Substitutions in an antibody Fv directed at an acyl carrier protein

The target is an acyl carrier protein from Micromonosporaceae: MTLDDELYDDVTTLLANHCAVDPARVGPTTQLFDELGLDSLDLIGMAQALQSKYSVALDNEGIAEIRTVGDVVAFVRRRMSDRVAGAGAGESTVLER

The starting antibody Fv, numbered sequentially along each chain, is: VH: EVQLVESGPGLVQPSQSLSITCTVSGFSLEEGSIHWVRQSPGKGLEWLGVIFVTGRIKYNAAFISRLSITKDNSKSQVFFKMNSLQPNDTAVYYCDRSSDDILGMDYWGQGTLVTVSA VL: DVLMTQSPLSLPVSLGDQASISCRSSQTVVSAYGNIYLEWYLQKPGQSPKLLIYKGSNRFYGVPDRFSGSGSGTDFTLKISRVEAEDLGVYYCFQSFHAPYTFGGGTKLEIK

Predicted complex (target, then binder):
């Protein structure tokens, strides 16, 4: 299973368990608001769950751009990449490790 | 330790309502969703509905006209109410947990038998 | 509704035998991404069902490795490589892909 497959599985599980969405309704272009009927609180709740699982930071500007299930996956993937890049750059002073 | 315990009336008269309380421990109702399932000789295991961590509810369409599920997170309790019981509603009723990591019902209560008198 | 059909309905075995239980769904329970929304439960006599396998093939915590789940699409199999006395009871498959979520009719594993 690829990273993308794992992310789609996690997003689908969160939609099912937190937002009462049948997994059968979920695809990469599925519209979160118009098709699945989510509201902004649902999206924030999903983002918080994904932040905790993948140790990524919430970003209001990134969340505002999200429309589809695929957008959620791309957001998390981008944040995971930023976390790795940030960890590699943050090792330079006696106060940091 | 995750535990779920159903508490129900045992015996119900026809056409009356059934109320069952599921009391949970070892996890928060903000962390785990609660499903209701019943088991009867005639129909085996039937999924009745689920209340999600968010408070959203999904009912089996066959029961939606007479079933209500609610919860009180602060009391760690989920409430199951079903109206208009008939003898074929006699079954063992279970409450079950699912979580974000497991799609199935990973912990089950021991069940409570509800008999609807003929 | 998705109909879950198990076979056989009864499976008599001797201890140490291999056992194989089939579950067939009337519609796919596999997502476009290949994620499987099928579970297996064991109900021992006098007990509640207990989760054995989730996502088609993943063993739940504490489940021995003699249990294995396989299959995809609409056809699924639970195998027990060497049946022990503690494995006796009724096995159920369950789909969580299309509401209402549904169980199979059960397969009773019993001693010959």
């Amino acid at each position: 299973m690829t990273l993308d497959d794992e992310l789609y599985d996690d997003v689908t599980t969160l939609l099912a368990n937190h937002c009462a969405v049948d997994p059968a309704r979920v695809g990469p272009t599925t519209q979160l608001f118009d098709e699945l009927g989510l509201d902004s609180l649902d999206l924030i709740g999903m983002a918080q769950a994904l932040q905790s699982k993948y140790s990524v930071a919430l970003d209001n500007e990134g969340i505002a751009e999200i429309r589809t299930v695929g957008d959620v996956v791309a957001f998390v993937r981008r944040r995971m990449s930023d976390r790795v890049a940030g960890a590699g750059a943050g090792e330079s002073t006696v106060l940091e490790r | 330790e995750v535990q779920l315990v159903e508490s129900g009336p045992g015996l119900v008269q026809p056409s009356q309502s059934l109320s069952i309380t599921c009391t949970v421990s070892g996890f928060s109702l903000e962390e785990g969703s609660i499903h209701w399932v019943r088991q009867s000789p005639g129909k085996g295991l039937e999924w009745l509905g689920v209340i999600f961590v968010t408070g959203r509810i999904k009912y089996n369409a066959a029961f939606i006209s007479r079933l209500s599920i609610t919860k009180d997170n602060s009391k760690s309790q989920v409430f199951f109410k079903m109206n208009s019981l008939q003898p074929n509603d006699t079954a063992v009723y279970y409450c079950d947990r699912s979580s974000d990591d497991i799609l199935g019902m990973d912990y089950w209560g021991q069940g409570t038998l509800v008999t609807v008198s003929a | 509704d998705v109909l879950m059909t198990q076979s056989p309905l009864s499976l008599p075995v001797s201890l140490g035998d291999q056992a194989s239980i089939s579950c067939r769904s009337s519609q796919t329970v596999v997502s476009a991404y290949g994620n499987i929304y099928l579970e297996w439960y064991l109900q021992k006599p006098g007990q509640s069902p207990k989760l054995l396998i989730y996502k088609g093939s993943n063993r739940f915590y504490g489940v021995p490795d003699r249990f294995s789940g396989s299959g995809s699409g609409t056809d699924f199999t639970l195998k027990i490589s060497r049946v022990e006395a503690e494995d006796l009871g009724v096995y159920y498959c369950f789909q969580s892909f299309h509401a209402p979520y549904t169980f199979g009719g059960g397969t009773k594993l019993e001693i010959k």

All structures and changes in binding described here are computational predictions, not experimental observations.

The first candidate, light-chain Y33→N + Y37→F, is computed to be unfavorable relative to the starting design. In that design, light-chain Y33 rests against target Y8 and P28, and light-chain Y37 against target P23. The substitutions remove an aromatic ring and a hydroxyl from CDR-L1. The variant cannot be placed reliably on the target, so its contacts are unknown, and the loss cannot be assigned to either substitution alone.

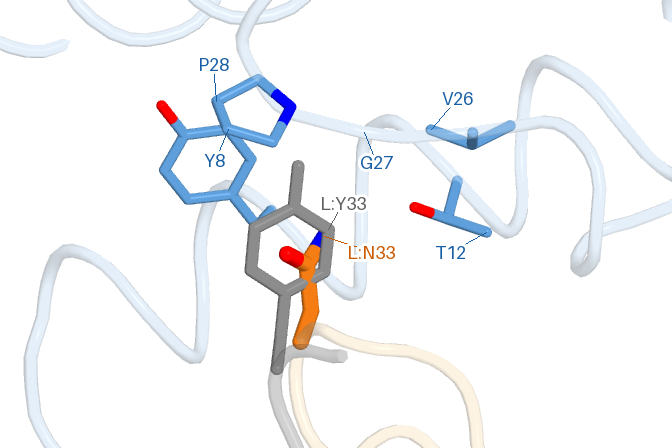
Light-chain Y33→N, overlaid on the earlier pose, with the old side chain in gray, the new one in orange, and target residues including Y8 and P28 in blue. Each close-up shows one of several predicted models, with close polar atoms joined by dashes; the description keeps to bonds found in a majority of the models.

Light-chain Y33→L + Y101→T also ranks lower than the starting design, which remains the current lead. Besides removing the ring at position 33, it shortens a CDR-L3 residue that hydrogen-bonds to target D22. Threonine has a hydroxyl but may lack the reach to use it, although the modelled complex is too uncertain to show this.

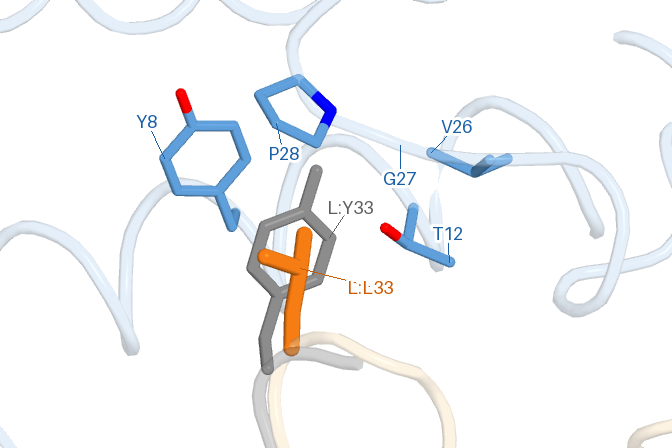
Light-chain Y33→L, overlaid on the earlier pose, near target Y8, T12 and P28.

Heavy-chain S98→V is computed to be neutral and is not retained. The original serine, in CDR-H3, only grazes target N17, so there may be little interaction to lose. No dependable binding geometry emerges for the valine variant.

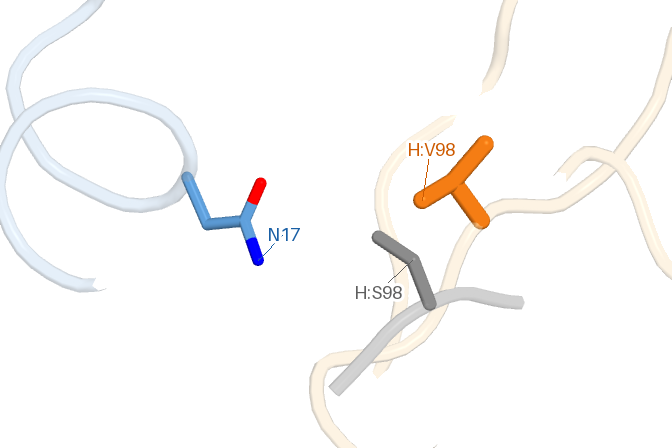
Heavy-chain S98→V beside target N17.

For light-chain Y33→L alone, the predicted effect is negative. This substitution is therefore costly even with light-chain Y101 intact. Its new contacts are unresolved, but a branched aliphatic group is plausibly a poor replacement for a flat aromatic face against the rings of target Y8 and P28.

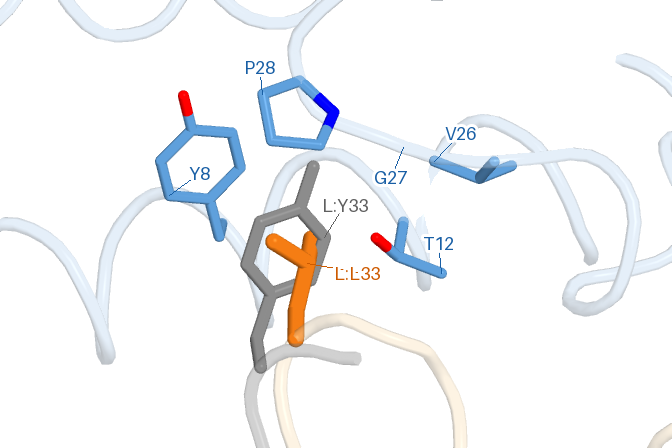
Light-chain Y33→L with target Y8, T12 and P28.

Light-chain Y33→R ranks lower than the current lead. Arginine has a planar end group that can stack on aromatic rings, and its charge might seem suited to an acidic target. No trustworthy arrangement is found for it, however, and the result suggests that these properties do not replace the packing of tyrosine on target Y8 and P28.

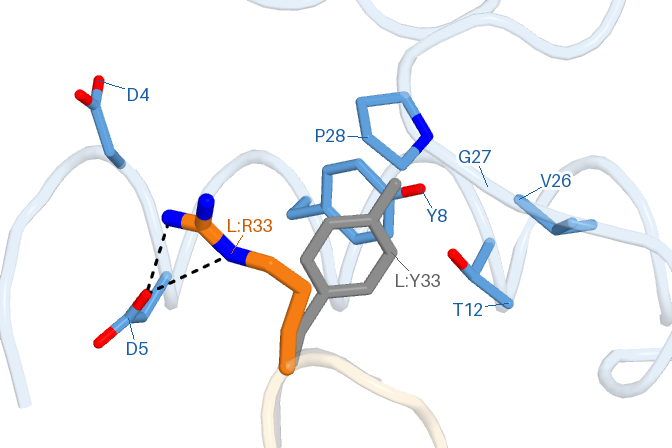
Light-chain Y33→R among target D4, D5, Y8 and P28.

Light-chain Y33→M is likewise computed to be unfavorable. Methionine is hydrophobic and flexible enough to adapt to many surfaces, so hydrophobicity alone seems insufficient beside target Y8 and P28. This remains an inference, since the placement of the variant is again uncertain.

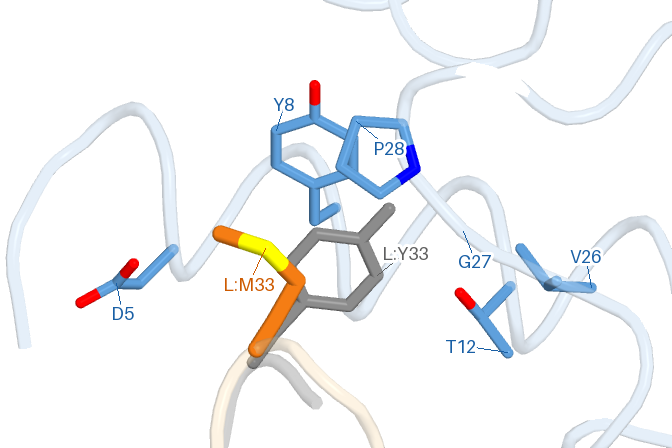
Light-chain Y33→M near target D5, Y8 and P28.

The predicted effect of heavy-chain T54→Q + R56→Y is negative. In CDR-H2 of the current lead, T54 lies against target H18 and hydrogen-bonds to its backbone, while R56 contacts target C19 and A20 and forms a salt bridge with D42. Tyrosine cannot preserve that charge pair, and glutamine may be too long for the backbone bond. Either could explain the loss, and there is no reliable structure to distinguish them.

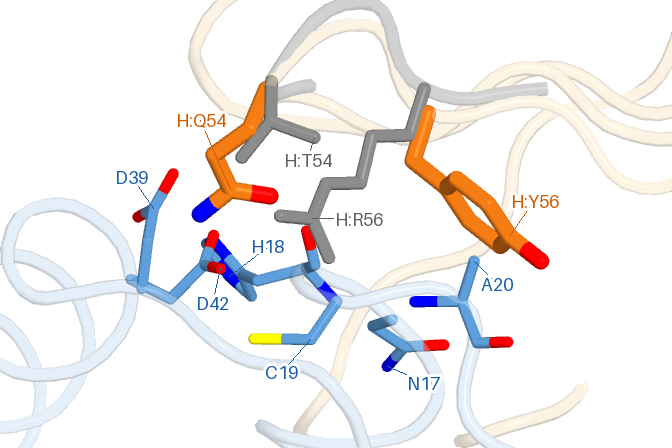
Heavy-chain T54→Q + R56→Y, overlaid on the earlier pose, with target H18, C19, A20 and D42.

Light-chain A99→E ranks lower. The backbone of this CDR-L3 alanine hydrogen-bonds to target D22, so glutamate would bring a negative charge close to an existing carboxylate. Repulsion or crowding is a reasonable explanation, though the new contacts cannot be established.

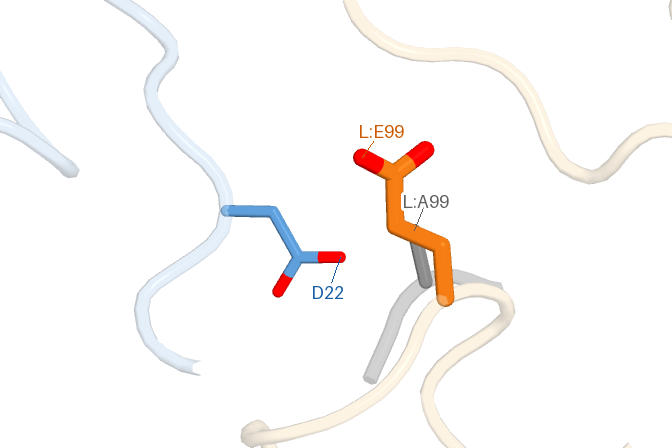
Light-chain A99→E beside target D22.

Light-chain K55→Q leaves the ranking essentially unchanged, and the starting design stays in place. The CDR-L2 lysine forms a salt bridge with target D9, whereas glutamine makes no persistent contact. Elsewhere, light-chain Y33 gains packing against target D5. The salt bridge either contributes little or is offset by that adjustment.

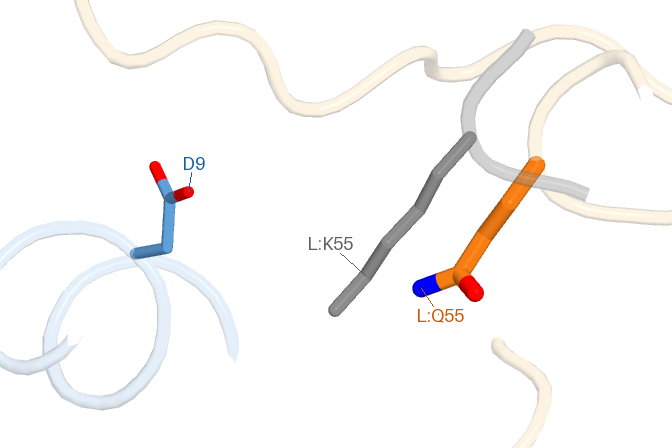
Light-chain K55→Q beside target D9.

Heavy-chain S99→T + light-chain A99→S is computed to be favorable, and this candidate becomes the current lead. Both positions keep their backbone hydrogen bonds, the heavy-chain residue to target N17 and the light-chain residue to target D22. The new interaction comes from a neighbor, heavy-chain D100, which now hydrogen-bonds to target N17. A small adjustment of CDR-H3 may underlie the gain, but neither substitution can be credited separately.

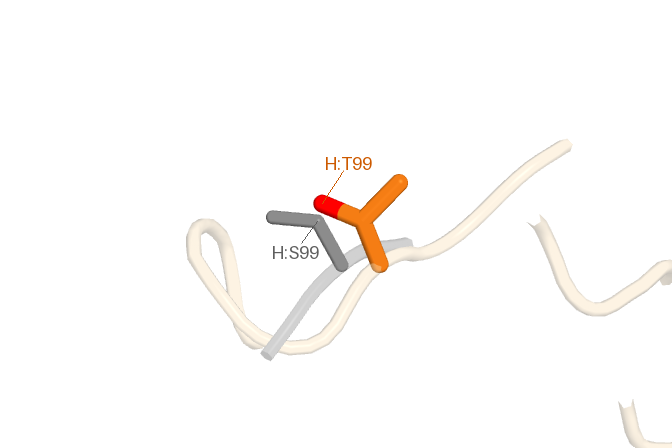
Heavy-chain S99→T, with no target residue near enough to be drawn.

On this new background, light-chain Y33→I has a negative predicted effect. The variant yields no well-defined complex. Isoleucine, like leucine, methionine and arginine, lacks the aromatic ring that lies on target Y8 and P28, which strengthens the inference that this patch prefers the shape of tyrosine.

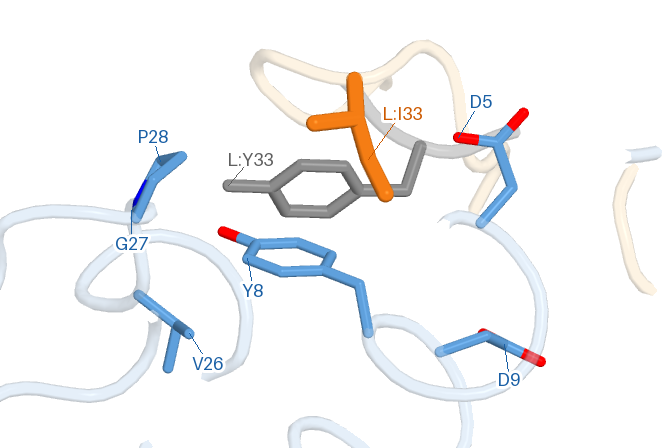
Light-chain Y33→I among target D5, Y8, D9 and P28.

Heavy-chain R56→K ranks higher and is carried forward. Lysine preserves both the packing against target C19 and the salt bridge with D42, so the differences lie elsewhere. Heavy-chain F52 gains contact with target A16, heavy-chain D100 shifts its packing from target H18 to T13, and light-chain N35 hydrogen-bonds to target D9, while heavy-chain T99 loses its backbone bond to target N17. The slimmer cation may let the loops settle differently, but this mixed exchange does not clearly explain the improvement.

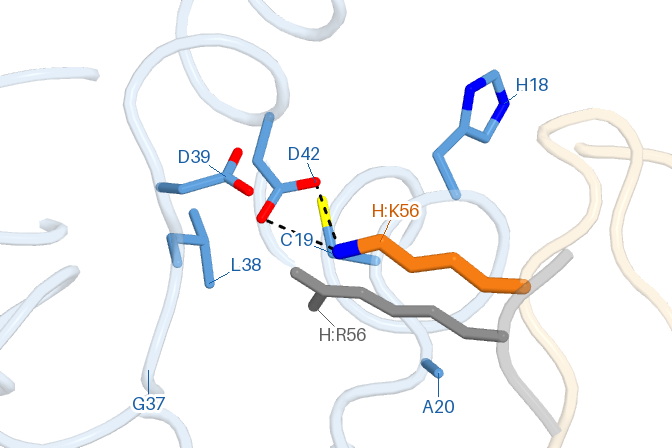
Heavy-chain R56→K with target C19, A20, D39 and D42.

The predicted effect of heavy-chain F52→T is positive, and the substitution joins the current lead. Phenylalanine lies across target A16, N17 and A20. Threonine instead contacts N17, H18 and A20 and adds a hydrogen bond to the H18 backbone. Around it, heavy-chain S33 gains hydrogen bonds to the backbone and side chain of target N17, and heavy-chain V53 forms a main-chain bond with the same residue. The contacts of heavy-chain D100 with target T13 and light-chain N35 with target D9 are lost.

This stretch of the target is the end of a helix, where backbone carbonyls are often free to accept hydrogen bonds. A small hydroxyl-bearing residue can probably use one of them while allowing its neighbors to approach more closely than a phenyl ring does.

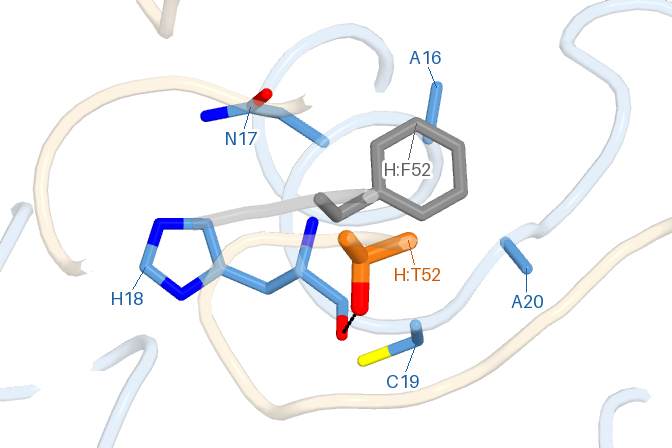
Heavy-chain F52→T against target A16, N17, H18, C19 and A20.

Light-chain S99→G ranks about level with the current lead, so serine is kept. In the lead as now modelled, serine bonds to target D22 through both its backbone and its hydroxyl, and glycine retains only the backbone bond. Heavy-chain K58 also exchanges a hydrogen bond to the backbone of target A20 for packing on D22. The serine hydroxyl thus appears dispensable.

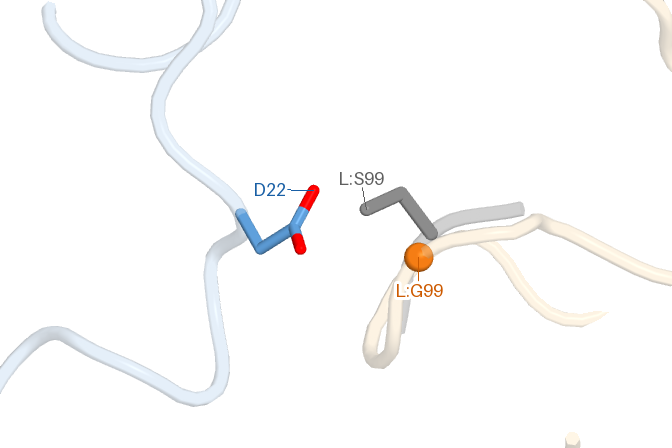
Light-chain S99→G beside target D22.

Heavy-chain T52→N is computed to be unfavorable. Asparagine still touches target N17 and H18 and bonds to the H18 backbone, but no longer contacts A20. Heavy-chain S98 and T99 gain hydrogen bonds to target N17, whereas heavy-chain V53 loses its packing there. At target D22, the side-chain bond from light-chain S99 and the packing of light-chain Y101 disappear. Hydrogen bonding at position 52 therefore seems insufficient without the compact fit of threonine.

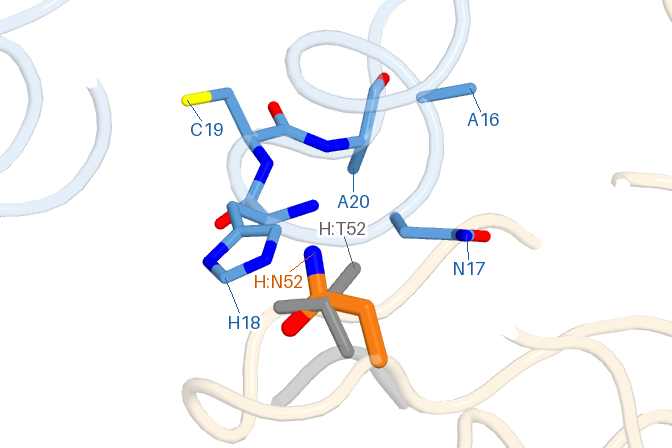
Heavy-chain T52→N with target N17, H18 and A20.

Light-chain F97→Y has no appreciable predicted effect and is not adopted. Either ring in CDR-L3 rests on target P23 and A24, and the main-chain hydrogen bond with A24 persists. The added hydroxyl finds no partner on the target.

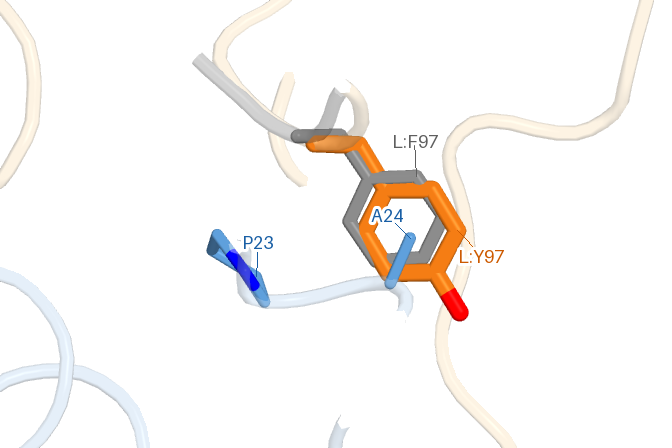
Light-chain F97→Y against target P23 and A24.

Heavy-chain I57→L is computed to be neutral, leaving the current lead unchanged. Both isomers make only marginal contact with target A20, consistent with a side chain that contributes little even though its CDR-H2 neighbors form salt bridges.

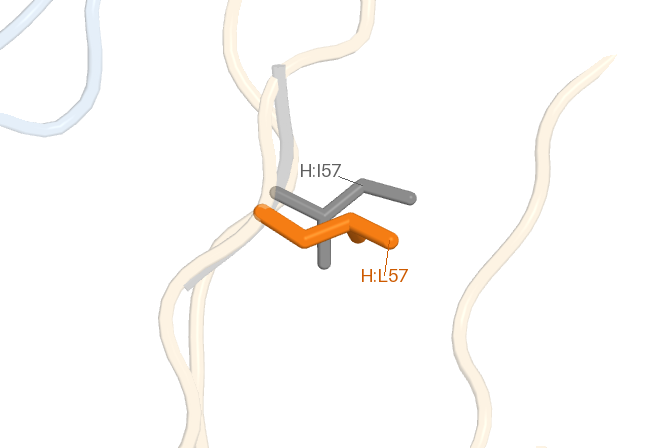
Heavy-chain I57→L, with no target residue close enough to appear.

Heavy-chain T52→I + light-chain S99→G ranks lower than the current lead. Isoleucine contacts the target from N17 through A20, but has no hydroxyl for the H18 backbone. The hydrogen bonds from heavy-chain S33 and V53 to target N17 also vanish, and glycine gives up the side-chain bond to target D22. A backbone bond from heavy-chain T99 to N17 and packing of heavy-chain K58 on D22 appear in their place. Because the glycine substitution is neutral alone, isoleucine is the likelier cause, suggesting that extra nonpolar contact does not repay the disrupted hydrogen bonds.

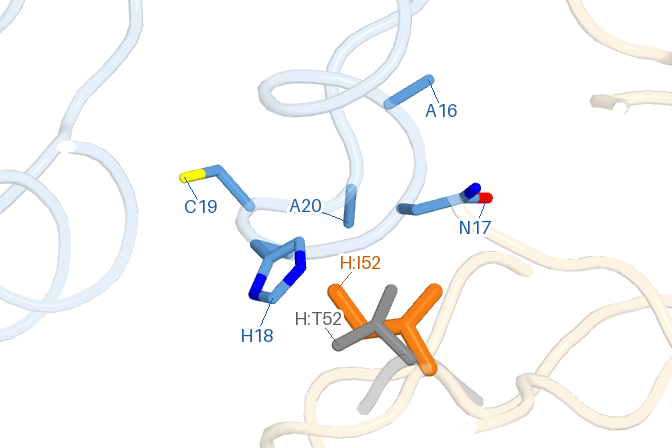
Heavy-chain T52→I with target N17, H18, C19 and A20.

The best design overall carries heavy-chain F52→T + R56→K + S99→T and light-chain A99→S. It ranks far higher than the starting design, and its interface is predicted with confidence. Its sequence is: VH: EVQLVESGPGLVQPSQSLSITCTVSGFSLEEGSIHWVRQSPGKGLEWLGVITVTGKIKYNAAFISRLSITKDNSKSQVFFKMNSLQPNDTAVYYCDRSTDDILGMDYWGQGTLVTVSA VL: DVLMTQSPLSLPVSLGDQASISCRSSQTVVSAYGNIYLEWYLQKPGQSPKLLIYKGSNRFYGVPDRFSGSGSGTDFTLKISRVEAEDLGVYYCFQSFHSPYTFGGGTKLEIK

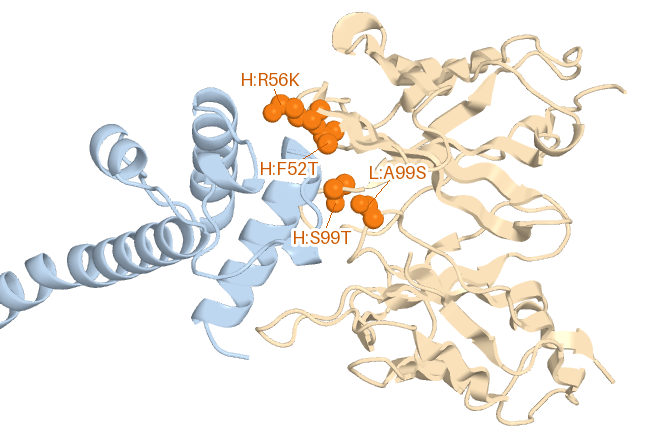
The whole final complex, with the target in pale blue, the antibody in pale orange, and side chains that differ from the start as orange spheres.

Taken together, the predictions favor a binder that meets the helix end around target N17 and H18 with compact, hydrogen-bonding residues. Heavy-chain position 52 is best served by threonine, the only residue tried there that both bonds to the H18 backbone and contacts A20. Heavy-chain S33, V53, T54 and D100 complete this network. On its flanks, heavy-chain K56 and K58 pair with target D42 and D22 respectively, and lysine is preferred to arginine at position 56. Threonine at heavy-chain 99 is supported only as part of a paired substitution.

On the light chain, the predictions favor tyrosine at position 33 against target Y8 and P28, and accept phenylalanine or tyrosine at 97 against P23 and A24. Position 99 suits a small, uncharged residue whose backbone can bond to target D22. Light-chain Y37 and Y101 are reasonable to retain, although neither is varied alone, while the salt bridge from light-chain K55 appears optional. The predictions disfavor non-aromatic replacements for light-chain Y33, glutamate beside target D22, the combined replacement of the threonine and the cation at heavy-chain 54 and 56, and phenylalanine, asparagine or, probably, isoleucine at heavy-chain 52.